# Antibody mutations at the interface with a LuxR-type protein

The target is an HTH luxR-type domain-containing protein from Actinomycetes: MTVLDIRIHEGPDPRLSAREIEVLTTWLVSDSKSEASRALYLSMGTVNTHLSRIRAKYSAVGRTAPTKAALLARALQDGFIDIDDL

The starting antibody Fv, numbered sequentially along each chain: VH: EVQLVQSGAEVKKPGESLKISCKGSGYNVNFRDIGWVRQMPGKGLEWMGDIQPKDSDTTYSEKFKVQVTISADKSISTAYLQWSSLKASDTAMYYCARFKKLPPLGYYGPVSYWGQGTLVTVSS VL: DIVMTQTPLSLSVTPGQPASISCRSSQSLVASGGKNILHWYLQKPGQSPQLLIYKASNRASGVPDRFSGSGSGTDFTLKISRVEAEDVGVYYCSQSLQDPITFGQGTKVEIK

Predicted starting complex, target first:
């Protein structure tokens, strides 16, 4: 990890996998879970399972994210997306 | 604060090689892509190609595919544009551009940040 | 490649007056999710381009609300409600729906 990576966010890292980040960012940019599920080639149930695990990982480091808006705030904090991606 | 800092202006002769750089800071290099844009004197913007520094996945516009090489060194958050043999027609301003590919959605985000530009002058 | 066509290519505006720039694409810029993948950039004299509007109608951070974007499909418009001296430069539309990213020819906006 470079010095530049440290500057994005200084809070505890939820340690999302590459696949979890892909699911999260796709859902956050989508207008609906059905759009996200089609884009990811996943069932809606599978998308929900991924999102539950993502929320659990954030909760485990004290950065709870119970709503889509809260998850968006976390993704912005962690640098996974920018406002201009929405 | 996101910054893209490019290497300085270059004055070259035809046939010489050149490698210019774009160093990114203030963001996680693993989640963003870098493109290169040419602007010939008095002309508009042309997308040359791009790279995902995380895995060096590189895409070239067909016009530039055999003319330049795009590369990156993610350990120093730097992308490169290089010529093995410059031509006078390569005289232009070159910008690096930070954007994000969204492969599941099938499109790319806008260029949210631009480097300051590198002027390359190639003359006999 | 998706061809982007801007009109006019040059625009001379009295300060405080509105300006309007049109951008037309050779094919639809609507992604499968219904979004229009069309962006506007301003290149002020001697500067790098900067993002003004993304996805047809969203203002980028720090962009004044006198700038607005509209349109869908193949026809898009950038409007400046009251042109100021700092708005001088070349405006580009661009699509990022498909490779390669392409730009319009640019519209030079000047103060008369």
């Amino acid at each position: 990890m470079t010095v530049l990576d440290i500057r994005i966010h200084e809070g505890p890292d939820p340690r999302l996998s590459a696949r979890e980040i892909e699911v999260l960012t796709t859902w956050l940019v989508s207008d609906s879970k059905s759009e996200a599920s089609r884009a990811l080639y996943l069932s809606m149930g599978t998308v929900n399972t991924h999102l539950s695990r993502i929320r659990a990982k954030y909760s485990a480091v004290g950065r709870t994210a119970p709503t889509k808006a809260a998850l968006l705030a976390r993704a912005l904090q962690d640098g996974f997306i920018d406002i201009d991606d929405l | 604060e996101v910054q893209l800092v490019q290497s300085g202006a270059e004055v070259k002769k035809p046939g010489e090689s050149l490698k210019i750089s774009c160093k990114g800071s203030g963001y996680n290099v693993n989640f963003r892509d870098i493109g290169w844009v040419r602007q010939m004197p008095g002309k508009g913007l042309e997308w040359m190609g791009d790279i995902q520094p995380k895995d060096s996945d590189t895409t070239y516009s067909e016009k530039f595919k055999v003319q330049v090489t795009i590369s990156a060194d993610k350990s120093i958050s730097t992308a490169y544009l290089q010529w093995s043999s410059l031509k006078a027609s390569d005289t232009a301003m070159y910008y690096c551009a930070r954007f994000k590919k969204l492969p599941p959605l099938g499109y790319y985000g806008p260029v949210s940040y631009w480097g300051q530009g590198t002027l390359v002058t190639v003359s006999s | 490649d998706i061809v982007m066509t801007q009109t006019p290519l040059s625009l001379s505006v009295t300060p405080g007056q509105p300006a309007s720039i049109s951008c037309r694409s050779s094919q639809s810029l609507v992604a499968s999710g219904g979004k229009n993948i069309l962006h506007w950039y301003l290149q002020k004299p001697g500067q790098s381009p900067q993002l003004l509007i993304y996805k047809a109608s969203n203002r980028a951070s720090g962009v004044p609300d006198r700038f607005s974007g509209s349109g869908s499909g193949t026809d898009f418009t950038l409007k400046i409600s009251r042109v100021e001296a700092e708005d001088v430069g070349v405006y580009y539309c661009s699509q990022s729906l498909q490779d390669p990213i392409t730009f319009g020819q640019g519209t030079k906006v000047e103060i008369k």

Every structure and outcome here is a computed prediction, not a laboratory measurement.

## Heavy-chain CDR-H1 and the light-chain framework

What does heavy-chain Y27F/light-chain Y54E do to the starting design?

It is predicted to impair binding severely. Originally, heavy-chain Y27 grazes target I8 and light-chain Y54 rests against target D84. Glutamate beside that aspartate could cause repulsion, but the mutant has no reliable pose, and neither mutation can be singled out.

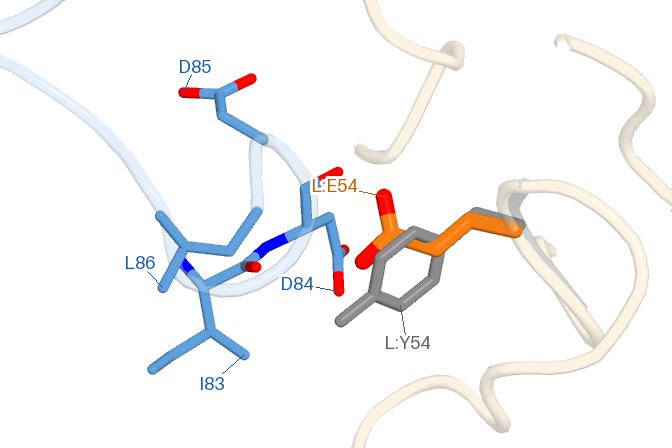
Light-chain Y54E is overlaid on the earlier pose near target D84 and D85, with the old side chain gray, the new one orange and target residues blue. Here and below, any dashes link polar atoms that lie close in one sampled model; the discussion ignores those that don't recur across predictions.

How does heavy-chain Y27W fare?

It is predicted to be tolerated, with essentially no change, so the start remains the running best. Tryptophan trades a faint contact with target I8 for equally faint ones with D5 and I6, suggesting a peripheral position.

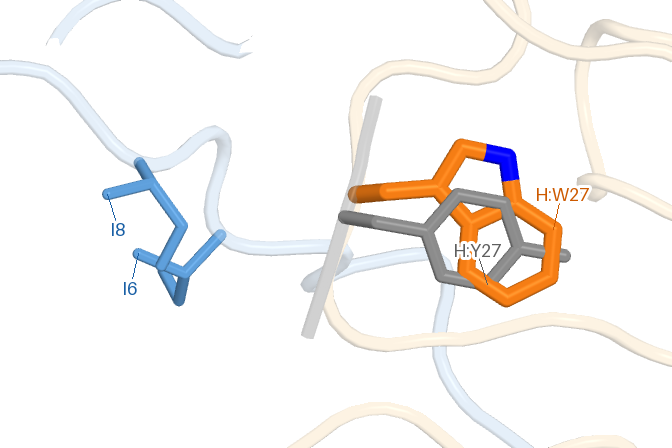
Heavy-chain Y27W is shown with target I6 and I8.

What happens with heavy-chain R32F/D33S?

Predicted affinity increases, making this the running best. Arginine's salt bridge to target D82 and hydrogen bonds to the G79, F80 and I81 backbone give way to phenylalanine lying against I81 and D82. Heavy-chain position 33 makes no lasting contact either way. Elsewhere, heavy-chain K100 now meets target D85, and heavy-chain S112 hydrogen-bonds to target D84. Aromatic packing may help, as may removing a negative charge near an acidic target.

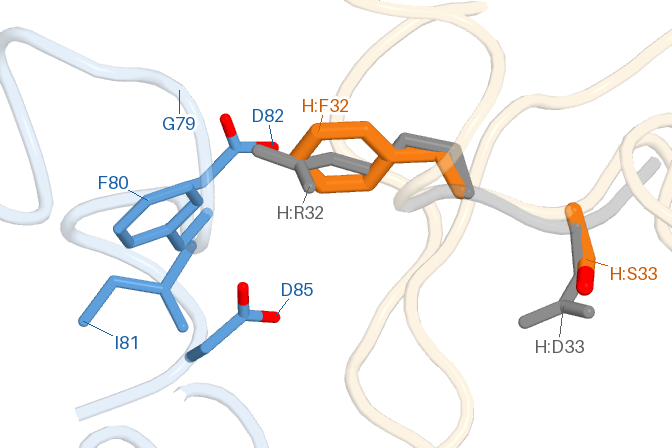
Heavy-chain R32F/D33S is shown with target G79, F80, I81 and D82.

## Heavy-chain CDR-H3 and neighboring loops

What is the effect of heavy-chain N28I/G109H?

This mutant is a far poorer predicted binder than the running best and cannot be placed confidently. Beforehand, heavy-chain N28 only brushes target I6 and I8, and heavy-chain G109 brushes target D85. Such light contacts do not explain the loss, though the loop may need glycine's small size or flexibility.

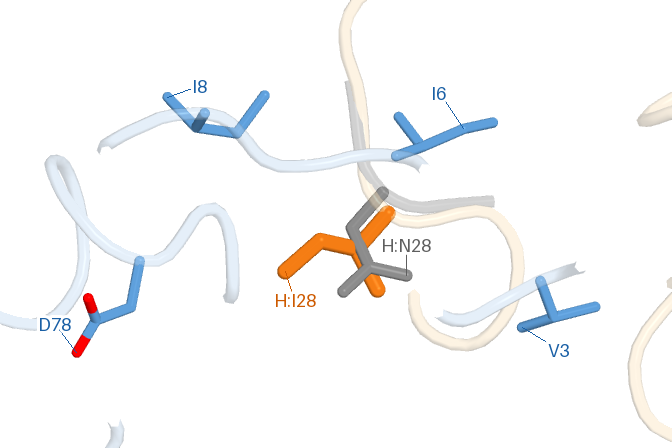
Heavy-chain N28I is overlaid on the earlier pose near target V3, I6 and I8.

What does heavy-chain P110N change?

The modelled interaction gets weaker. Proline sits against target D84, whereas asparagine hydrogen-bonds to its backbone. D84 also gains a hydrogen bond from light-chain S61 but loses its contacts with heavy-chain S112 and light-chain L51, while heavy-chain K100 leaves target D85. The rigid proline probably helps organize this patch.

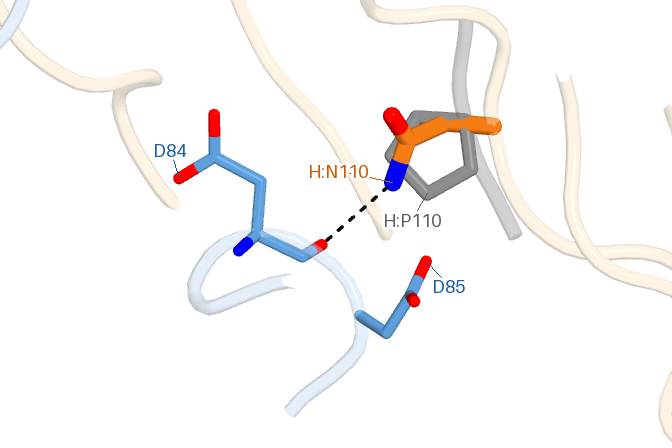
Heavy-chain P110N is shown with target D84 and D85.

How does heavy-chain L102F/S112G compare?

It is predicted to improve binding and becomes the running best. Where leucine has no consistent contact, phenylalanine reaches target V29 and D85. Glycine gives up serine's hydrogen bond to target D84, and heavy-chain L105 shifts from target V29 to A39. The larger ring plausibly fills a gap, although this pair does not isolate its contribution.

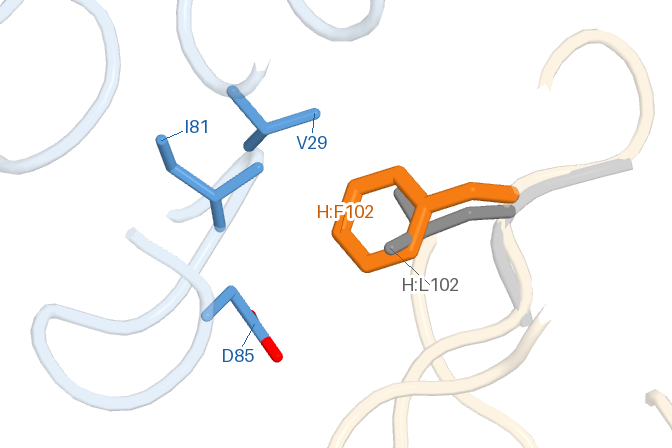
Heavy-chain L102F is shown with target V29, I81 and D85.

What about heavy-chain P104Y/light-chain K35H?

The pair is predicted to be highly damaging, and no dependable pose emerges. In the running best, heavy-chain P104 nestles against target E22, A39 and L40, while light-chain K35 hydrogen-bonds to the target's V29 backbone and forms a salt bridge with D31. Tyrosine may be too bulky, and mostly neutral histidine may replace lysine poorly.

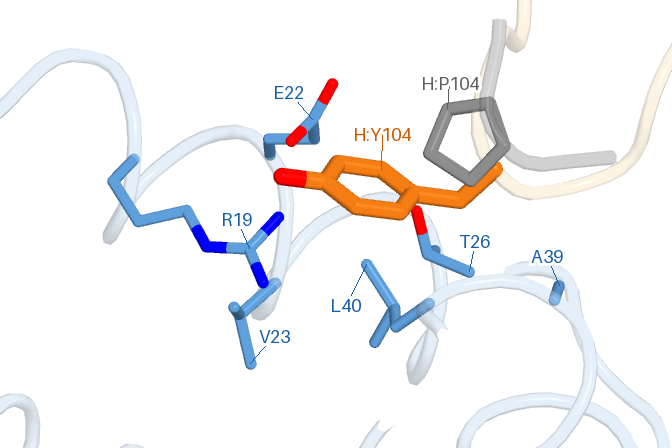
Heavy-chain P104Y is overlaid on the earlier pose near target E22, T26, A39 and L40.

What follows from the reversions heavy-chain F32R/F102L?

Predicted affinity decreases sharply. Arginine recovers its backbone hydrogen bonds and its salt bridge to target D82. Leucine loses the ring's contacts with target V29 and D85, although heavy-chain L105 regains V29. Together, the phenylalanines appear to be worth more than the restored polar contacts.

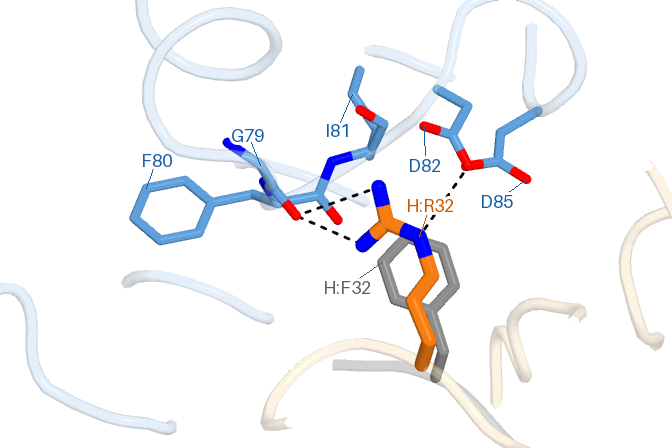
Heavy-chain F32R is shown with target G79, F80, I81 and D82.

## Around the target's acidic C-terminus

What does light-chain Y54W do?

It gives a far poorer predicted binder, with no trustworthy pose. The framework tyrosine lies against target D84, and the broader, rigid tryptophan may not fit that space.

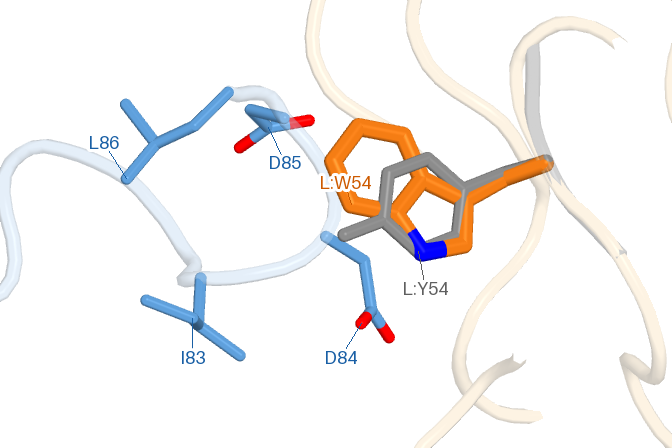
Light-chain Y54W is overlaid on the earlier pose near target I83 through L86.

How does the interface respond to heavy-chain K100M?

The modelled interaction gets much weaker. Lysine touches target I81 and hydrogen-bonds to the F80 backbone. Methionine keeps I81 and adds target T25, and heavy-chain L105 picks up target V29, but the hydrogen bond disappears. Extra packing apparently cannot replace a positively charged donor here.

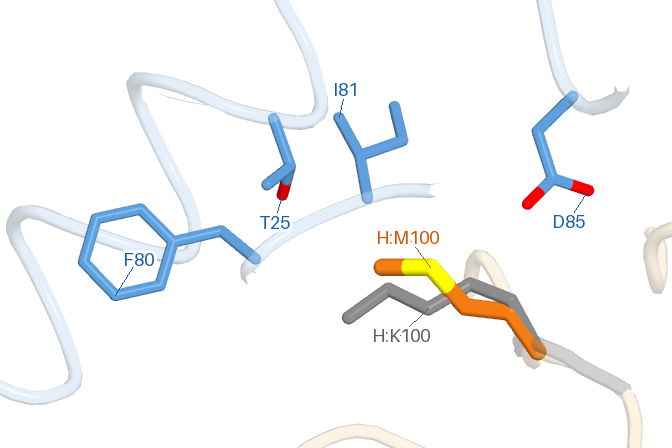
Heavy-chain K100M is shown with target T25, F80 and I81.

What does light-chain Y54R do?

It is predicted to be advantageous and joins the running best. Arginine preserves tyrosine's packing against target D84, adding a salt bridge to it and hydrogen bonds to the D84 and L86 backbone. Heavy-chain L105 also regains target V29. A flexible, positive side chain seems to suit this acidic patch, consistent with the glutamate and tryptophan mutants.

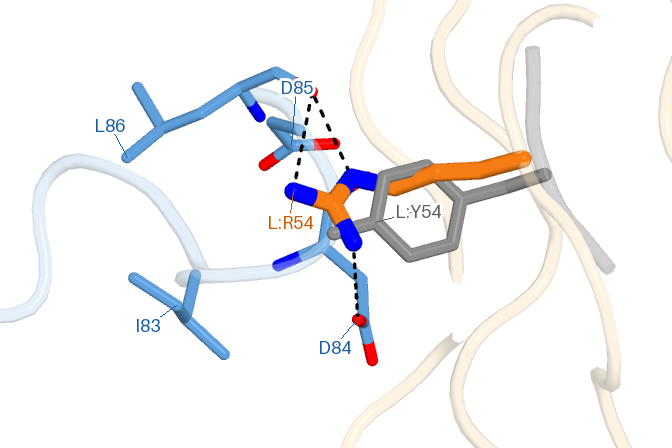
Light-chain Y54R is shown with target I83 through L86.

## Heavy-chain loops and light-chain positions 54 and 55

What comes of heavy-chain P104S/light-chain K55H?

Predicted affinity decreases. Serine hydrogen-bonds to target E22 and keeps A39, but lacks proline's packing against E22 and L40. Histidine replaces lysine's hydrogen bond to the target's D85 backbone and packing against L86 with a bond to the L86 backbone. Light-chain K35 also loses salt bridges to target D31 and E35, and heavy-chain L105 leaves target V29, suggesting a wider loosening.

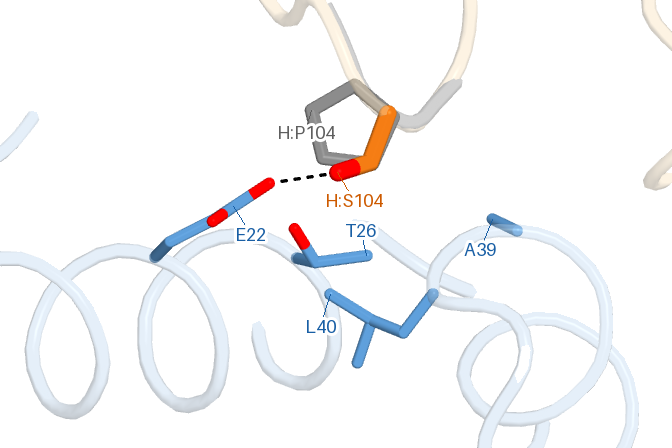
Heavy-chain P104S is shown with target E22, A39 and L40.

How does heavy-chain F102L/light-chain K55R fare?

It is predicted to impair binding. Phenylalanine spans target V29, I81 and D85, while leucine reaches only V29. Arginine bonds to the target's L86 backbone, giving up lysine's D85 bond and L86 packing. New contacts from heavy-chain K100 to target D85 and heavy-chain P104 to target T26 seem not to compensate. Either mutation could be responsible.

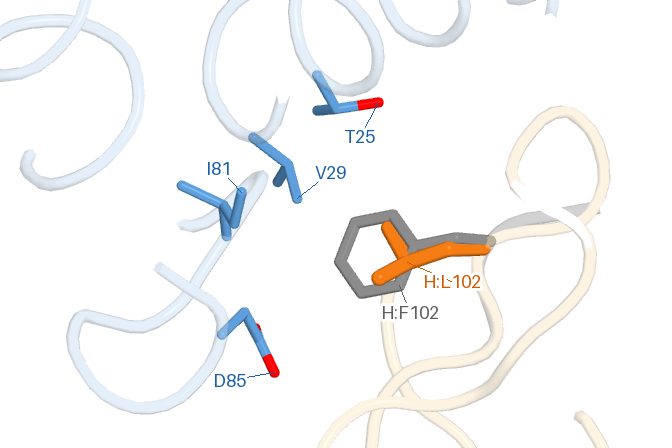
Heavy-chain F102L is shown with target V29, I81 and D85.

What happens with heavy-chain Y27L/G109Y?

The pair is predicted to be severely damaging and leaves the pose uncertain. Heavy-chain Y27 only skims target V3 and I8, as heavy-chain G109 does target D85, so lost contacts explain little. Both mutants that put a ring at position 109 fare badly, hinting at crowding, but each carries another mutation.

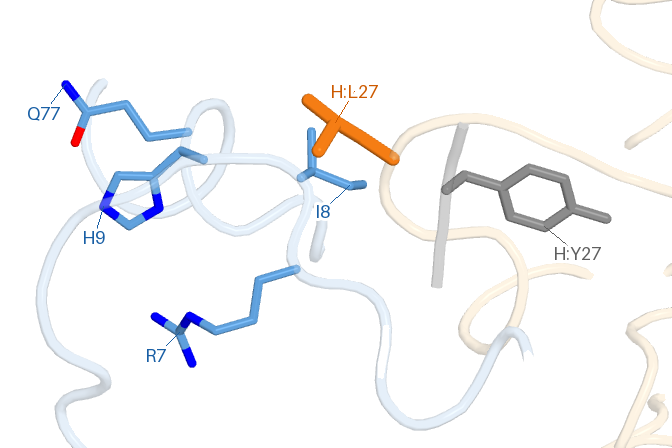
Heavy-chain Y27L is overlaid on the earlier pose near target R7, I8 and H9.

What is the effect of heavy-chain F102L/light-chain R54Y?

The modelled interaction gets far weaker. Leucine retains target V29 but loses I81 and D85, and tyrosine rests against target D84 without arginine's salt bridge or hydrogen bonds. Heavy-chain K100 moves from target I81 to D85, and light-chain K55 gains a bond to the target's L86 backbone. Reduced packing and lost charge pairing may both contribute.

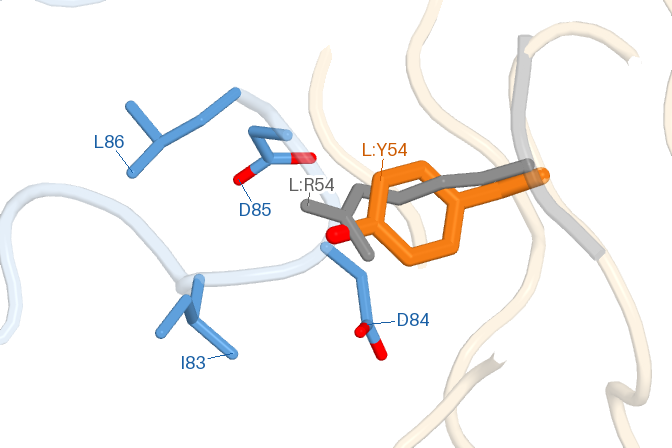
Light-chain R54Y is shown with target I83 through L86.

## The whole interface

The best design carries heavy-chain R32F/D33S/L102F/S112G and light-chain Y54R. It is a far better predicted binder than the start, with a confidently modelled interface.

Its sequence is: VH: EVQLVQSGAEVKKPGESLKISCKGSGYNVNFFSIGWVRQMPGKGLEWMGDIQPKDSDTTYSEKFKVQVTISADKSISTAYLQWSSLKASDTAMYYCARFKKFPPLGYYGPVGYWGQGTLVTVSS VL: DIVMTQTPLSLSVTPGQPASISCRSSQSLVASGGKNILHWYLQKPGQSPQLLIRKASNRASGVPDRFSGSGSGTDFTLKISRVEAEDVGVYYCSQSLQDPITFGQGTKVEIK

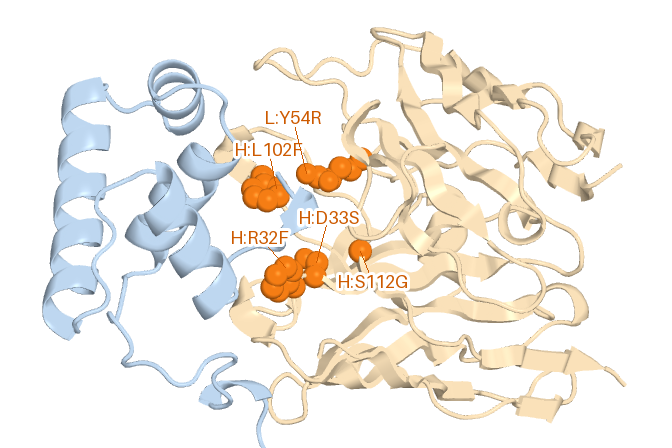
The final complex shows the target in pale blue, the binder in pale orange and side chains that differ from the start as orange spheres.

The predictions favor positive hydrogen-bond donors facing the target's acidic C-terminus and its backbone. Single mutations support light-chain R54 and heavy-chain K100 most directly. Heavy-chain R98 and light-chain K55 also engage this stretch, while light-chain K35 pairs with target D31 and E35.

They also favor aromatic packing from heavy-chain F32 and F102 around target I81, although that evidence comes from paired mutations. Compact nonpolar residues complete the surface: heavy-chain P110 against target D84, and heavy-chain P104 and L105 around target A39.

The predictions argue against tryptophan at light-chain 54, removing the charged donor at heavy-chain 100, and trading proline packing for a hydrogen bond at heavy-chain 110. Less certainly, they discourage an acid at light-chain 54, replacing light-chain K35 or K55, and bulky rings at heavy-chain 104 or 109.